Side-chain recognition between a nanobody and a bacterial PTS EIIA domain

A surface that mixes hydrocarbon, charge and exposed backbone poses a chemical problem: a binder must cover the nonpolar groups while replacing the water that it strips from the polar ones. This site on a bacterial PTS EIIA type-2 domain-containing protein spreads all three across helices and loops. The structures and outcomes described here are computed predictions, and none has been tested by experiment.

The target sequence is MEVKDIVDIDTIKTNMNVKSKEEAIQKLAEVLLANEYITDVEAFLKDIYAREAVGQTGIGNYIAIPHGNSDAVQKVGVAIGITEQEIPWETLDGKGVKGIILFVVPKQNDGSKQHLKLLSLFARKLGNDEVVEKMLMAKNAEDVKAALI

The starting nanobody is EVQLLESGGGLVQPGGSLRLSCAASGFTFSYSTMSWVRQAPGKGPEWVSGIMVEIGVGYYARSVKGRFTISRDNSKNTLYLQMNSLRAEDTAVYYCARAKSGYRGGSIDEYFDYRGQGTLVTVSS

Numbering is sequential along each chain and follows no antibody scheme. At the start, the binder's CDR2 loop lies against target I59, I65, L119 and A123, its framework W47 meets target L92, and its CDR3 reaches target P88, W89 and E90. Each mutant is made from and compared with the current lead, initially this starting design.

G50M+Y111N, in CDR2 and CDR3, comes out behind in the prediction. Methionine rests on target L92, which glycine only grazes, while asparagine loosens the tyrosine's contact with target G94. Binder F112 gains contact with L92 as binder Y59 loses it. Either edit could be responsible.

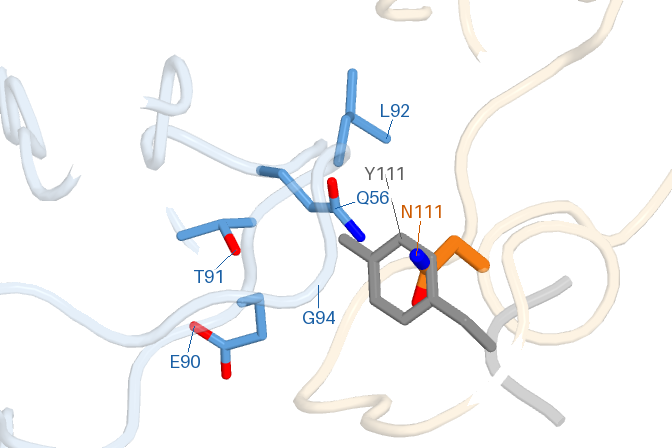
Y111N near target Q56, T91, L92 and G94, with the old side chain gray, the new one orange and target residues blue. Dashes in these pictures mark polar contacts in a single prediction; a bond that most other predictions lack is treated as absent in the text.

G50Y alone also falls behind in the prediction. The ring reaches target L92 and hydrogen-bonds to the backbone of Q56, but binder M52, I55 and Y59 lose their respective contacts with target I59, L119 and L92. Bulk in place of glycine probably displaces the rest of CDR2.

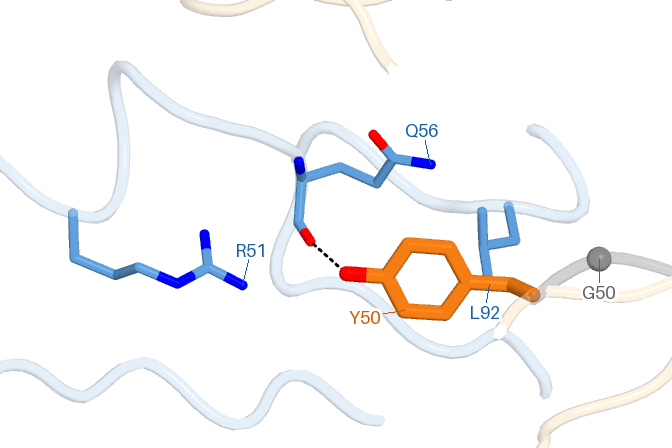
G50Y beside target R51, Q56 and L92.

With Y111R in CDR3, the mutant comes out ahead in the prediction and becomes the current lead. Arginine keeps the contact with target G94 and adds a hydrogen bond to the backbone of L92, while the backbones of binder R111 and K100 bond to target Q56. A long, flexible donor seems to suit the exposed carbonyls of this target loop, even though binder M52 and Y59 give up some packing.

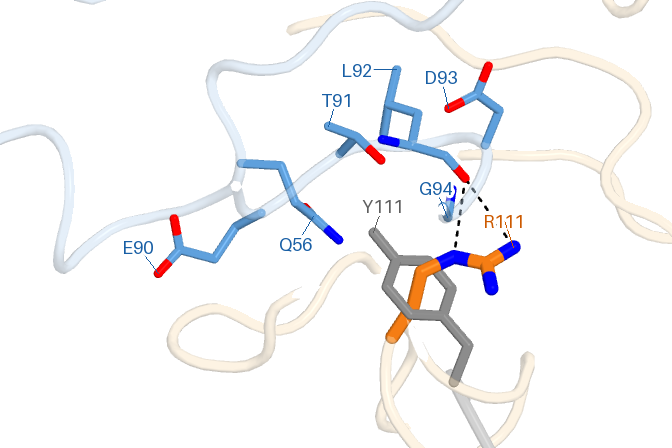
Y111R among target Q56, L92, D93 and G94.

The CDR3 pair G102A+R104H comes out behind in the prediction. Binder R104 lies across target P88, W89 and E90 and forms salt bridges with E22 and E90, despite the nearby positive charge of target K21. Histidine finds no lasting contact, and alanine, like glycine, only brushes E90. The binder's backbone bonds to target Q56 also disappear, so the cost may extend beyond the edited positions.

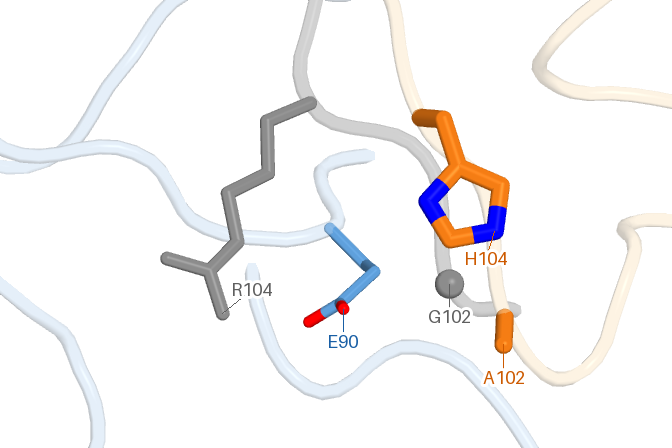
R104H and G102A near target E90, with the old binder laid onto the new pose.

The prediction also puts K100R+R104G, both in CDR3, behind the current lead. Position 100 loses its backbone bond to target Q56, and glycine at 104 gives up both the salt bridges and the packing. The effects of these losses cannot be separated.

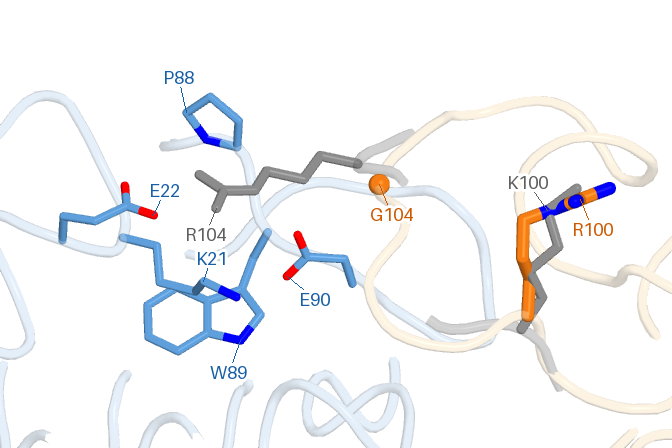
R104G and K100R with target K21, E22, P88, W89 and E90.

A99H+Y103H, again in CDR3, comes out ahead in the prediction, and both edits are carried forward. Where alanine scarcely reaches target Q56, H99 fits against both Q56 and L92. Binder T33 gains a hydrogen bond to target Q56, and binder W47 one to the backbone of L92. Position 103 stays at the fringe near target E90, so the contacts suggest that position 99 matters more, although this pair does not isolate it.

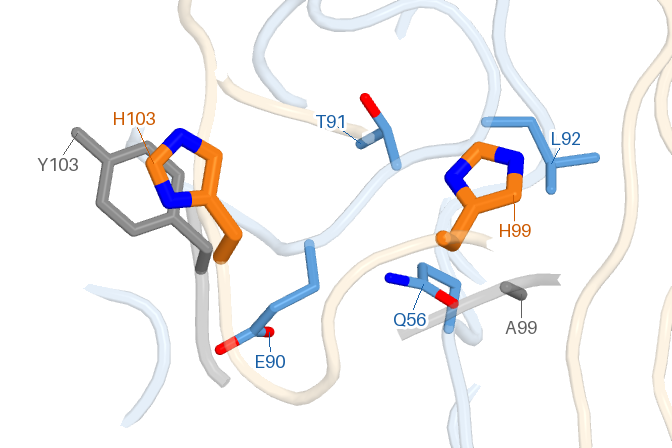
A99H and Y103H beside target Q56, E90, T91 and L92.

S35Y+H99F, in CDR1 and CDR3, lands far behind in the prediction. Tyrosine presses on target L92, which serine hardly meets. Phenylalanine leaves L92 to lie against target G55 and Q56, and binder K100 loses its bond to Q56. Crowding around L92 and the loss of histidine's polar nitrogens are both plausible causes.

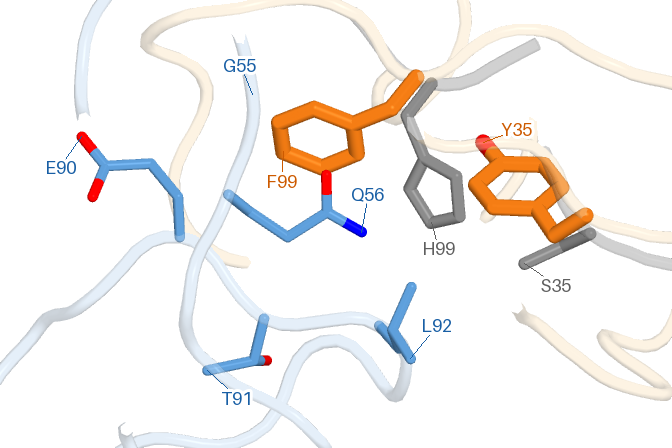
H99F and S35Y near target G55, Q56 and L92.

The single edit S35N comes out behind in the prediction. Asparagine has no more contact with target L92 than serine does, yet binder T33, W47 and K100 lose their hydrogen bonds to the target. New bonds from binder H99 to target Q56 and from binder I55 to target S120 apparently fail to compensate. Position 35 may act indirectly, by shaping its neighbours.

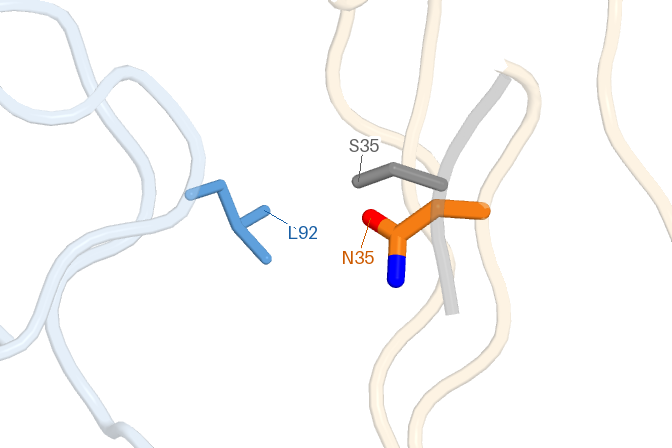
S35N next to target L92.

V53Y+G105L, in CDR2 and CDR3, comes out about level in the prediction, so the current lead stays. Tyrosine extends valine's contact with target V54 to R51, and leucine covers target P88, W89 and E90, where glycine offers little. However, binder T33 lets go of target Q56, and binder M52 of target I59. The gains and losses may cancel.

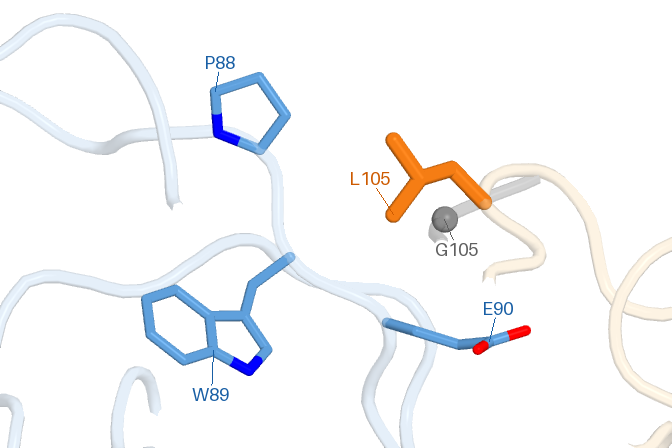
G105L with target P88, W89 and E90, the old binder laid onto the new pose.

R104T leaves the prediction essentially unchanged and is not kept. Threonine retains the packing against target P88, W89 and E90 without arginine's salt bridges. Those bridges may be worth little overall, since water competes for the charges and target K21 repels the arginine.

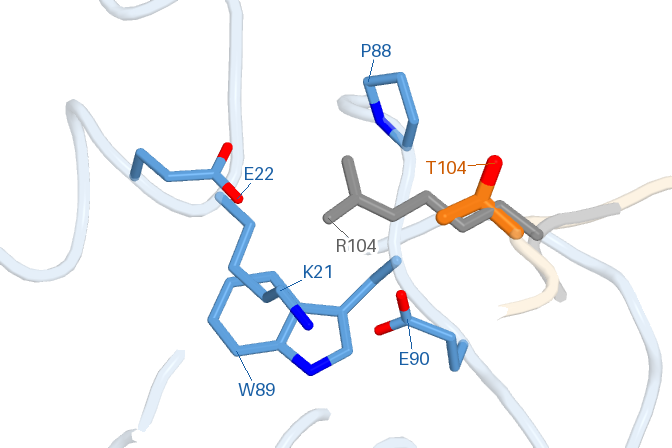
R104T among target K21, E22, P88, W89 and E90.

R104V likewise draws level in the prediction and is set aside. Valine covers the same patch as threonine, although binder R111 loses a hydrogen bond to the backbone of target D93. Position 104 thus appears to need neither a charge nor a hydroxyl.

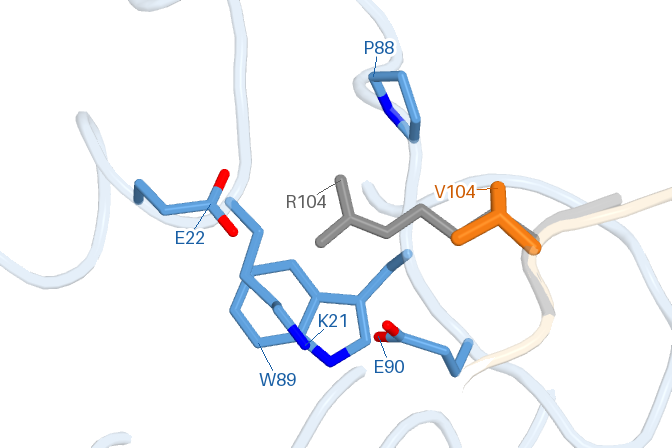
R104V among target K21, E22, P88, W89 and E90.

For G102V+R104K, the prediction is again about even, and the current lead stands. Valine only skims target E90, and lysine holds no steady contact. Elsewhere, binder S101 bonds to the backbone of target V54 and binder H103 settles against E90, while binder T33 and R111 each lose a hydrogen bond. Even the packing at 104 seems dispensable in this combination.

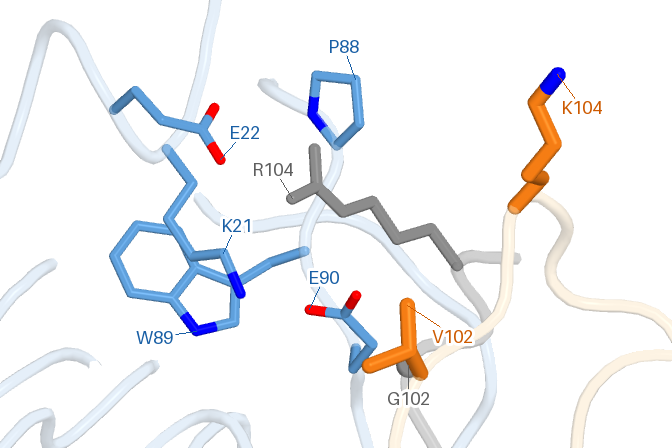
R104K and G102V with target K21, E22, P88, W89 and E90.

T33H+G106L, in CDR1 and CDR3, comes out behind in the prediction. Histidine replaces threonine's hydrogen bond to target Q56 with one to that residue's backbone and spreads onto target G55 and L92. Leucine only just reaches target G94. Binder M52, E54 and Y59 all lose packing, which suggests that the added bulk unsettles CDR2.

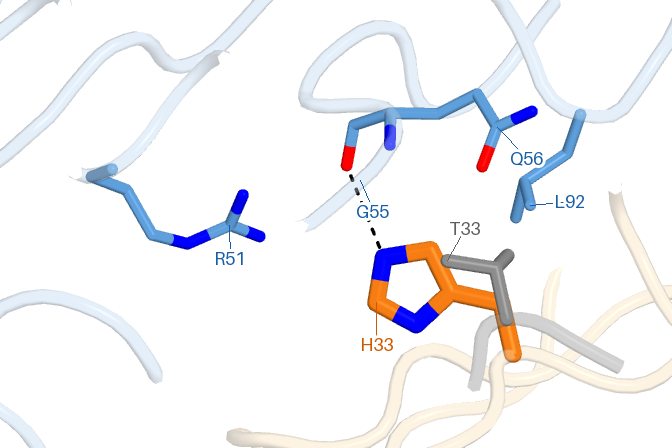
T33H beside target R51, G55, Q56 and L92.

V53F+H103Y, which restores the original tyrosine in CDR3, comes out ahead in the prediction and becomes the current lead. In CDR2, phenylalanine keeps the contact with target V54 and adds R51, whose long side chain offers a good surface for a ring. Y103 remains peripheral, near target W89, E90 and T91. The ring at 53 may help, but tyrosine makes the same contacts in a mutant that only draws level, and neither ring is tested alone.

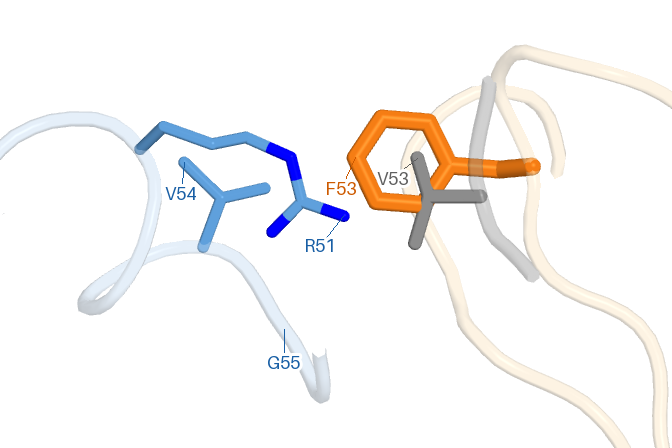
V53F near target R51, V54 and G55.

In the prediction, the CDR3 pair K100S+R104L falls behind. Serine preserves the backbone bond to target Q56, while leucine loses the salt bridges and only brushes target P88 and E90. Because other mutants tolerate losing the contacts of R104, the contacts do not fully explain this result.

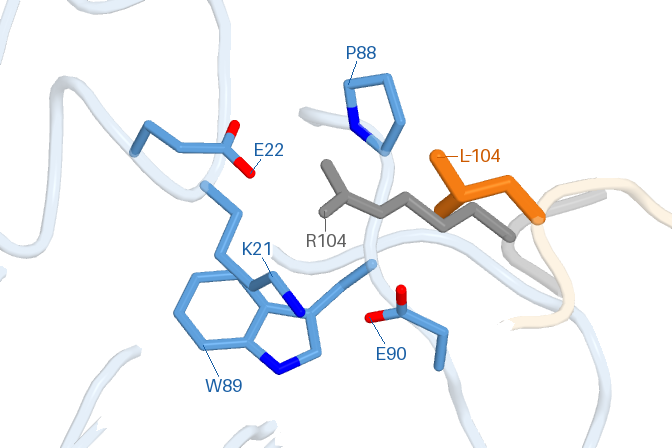
R104L with target K21, E22, P88, W89 and E90.

S101I, in CDR3, comes out on a par with the current lead in the prediction and is not retained. Serine's faint contact with target A53 gives way to packing against target V54. This added nonpolar contact brings no evident benefit.

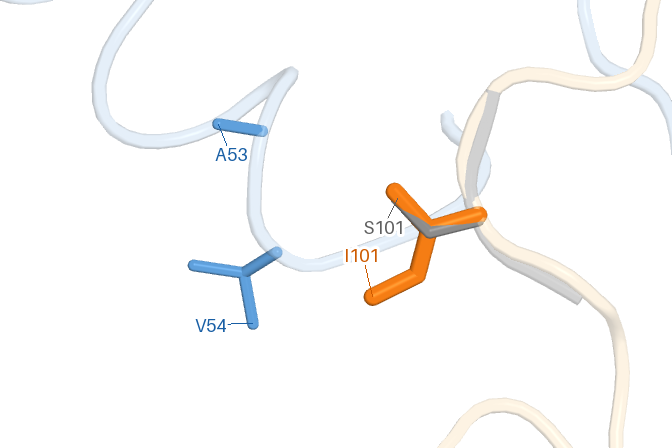
S101I beside target A53 and V54.

The CDR2 pair G50Y+I55V comes out far behind in the prediction. Tyrosine again lies on target L92, now bonding to the backbone of target I59, and binder W47 loses its hydrogen bond and its packing at target L92 and D93. Valine meets target L116 and L119, where isoleucine meets L119 and S120. G50Y is unfavorable alone and probably displaces W47 here, though I55V may add to the cost.

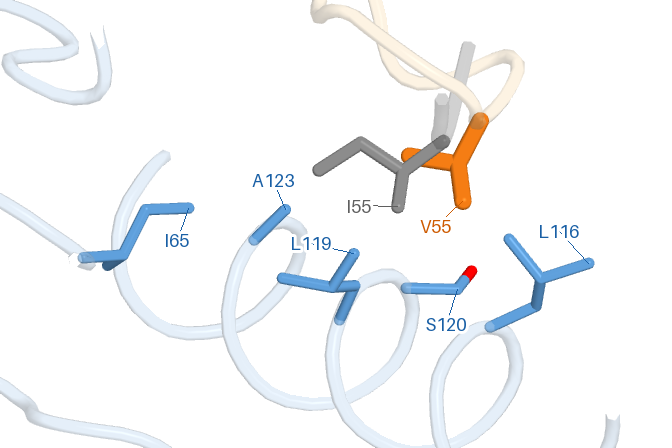
I55V among target I65, L116, L119, S120 and A123.

E54Q+H99F, in CDR2 and CDR3, is also far behind in the prediction. Glutamine hydrogen-bonds to target R51 and H67 but cannot reproduce glutamate's salt bridge with R51. Phenylalanine touches target Q56 and L92 as histidine does, without its polar atoms. Nearly the same contacts give a very different result, so charge or polarity probably matters at one or both positions.

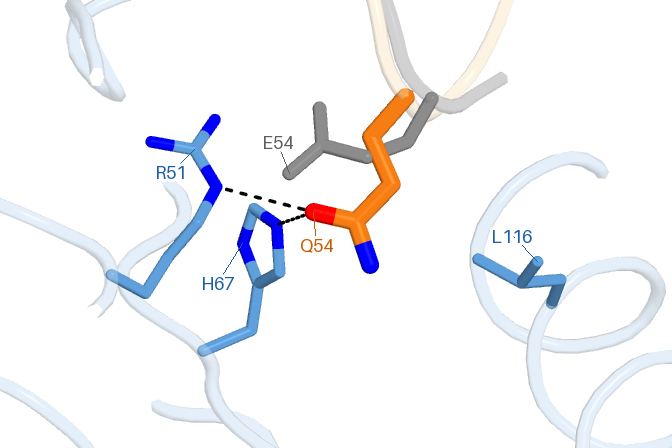
E54Q near target R51, H67 and L116.

The best design overall is V53F+A99H+Y111R, which comes out far ahead of the start in the prediction and has a confidently modelled interface.

Its sequence is EVQLLESGGGLVQPGGSLRLSCAASGFTFSYSTMSWVRQAPGKGPEWVSGIMFEIGVGYYARSVKGRFTISRDNSKNTLYLQMNSLRAEDTAVYYCARHKSGYRGGSIDERFDYRGQGTLVTVSS

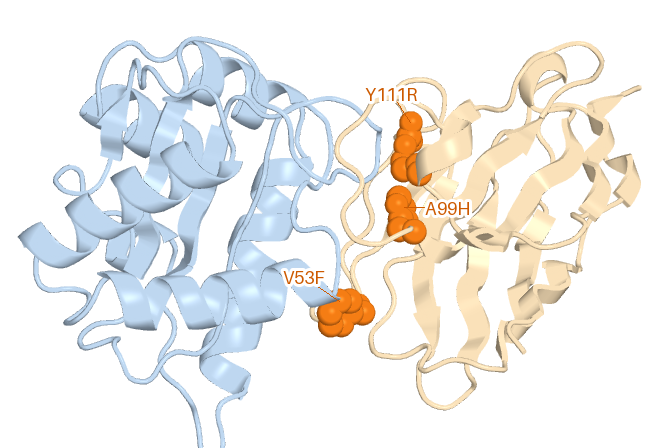
The final complex, with the target pale blue, the binder pale orange and side chains that differ from the start as orange spheres.

The predictions favor a binder that surrounds target Q56 and L92 without crowding them. Binder W47 and R111 hydrogen-bond to the backbone of the L92 loop, H99 lies against both target residues, and the backbone of K100 bonds to Q56. Arginine at 111 is the one improvement isolated by a single edit, while histidine at 99 and phenylalanine at 53 are supported only in pairs. In CDR2, the favored pattern places that ring and the acidic E54 beside target R51, with binder M52, I55, V57 and Y59 covering the nonpolar surface. Framework K65 pairs with target D129.

Binder position 104 is more permissive than its salt bridges suggest, accepting threonine or valine in place of arginine. The predictions favor keeping glycine at 50 and serine at 35 and, on the weaker evidence of paired edits, avoiding histidine at 33, phenylalanine at 99 and loss of the charge at 54. A larger side chain is not expected to help when its new contacts come at the expense of those its neighbours already make.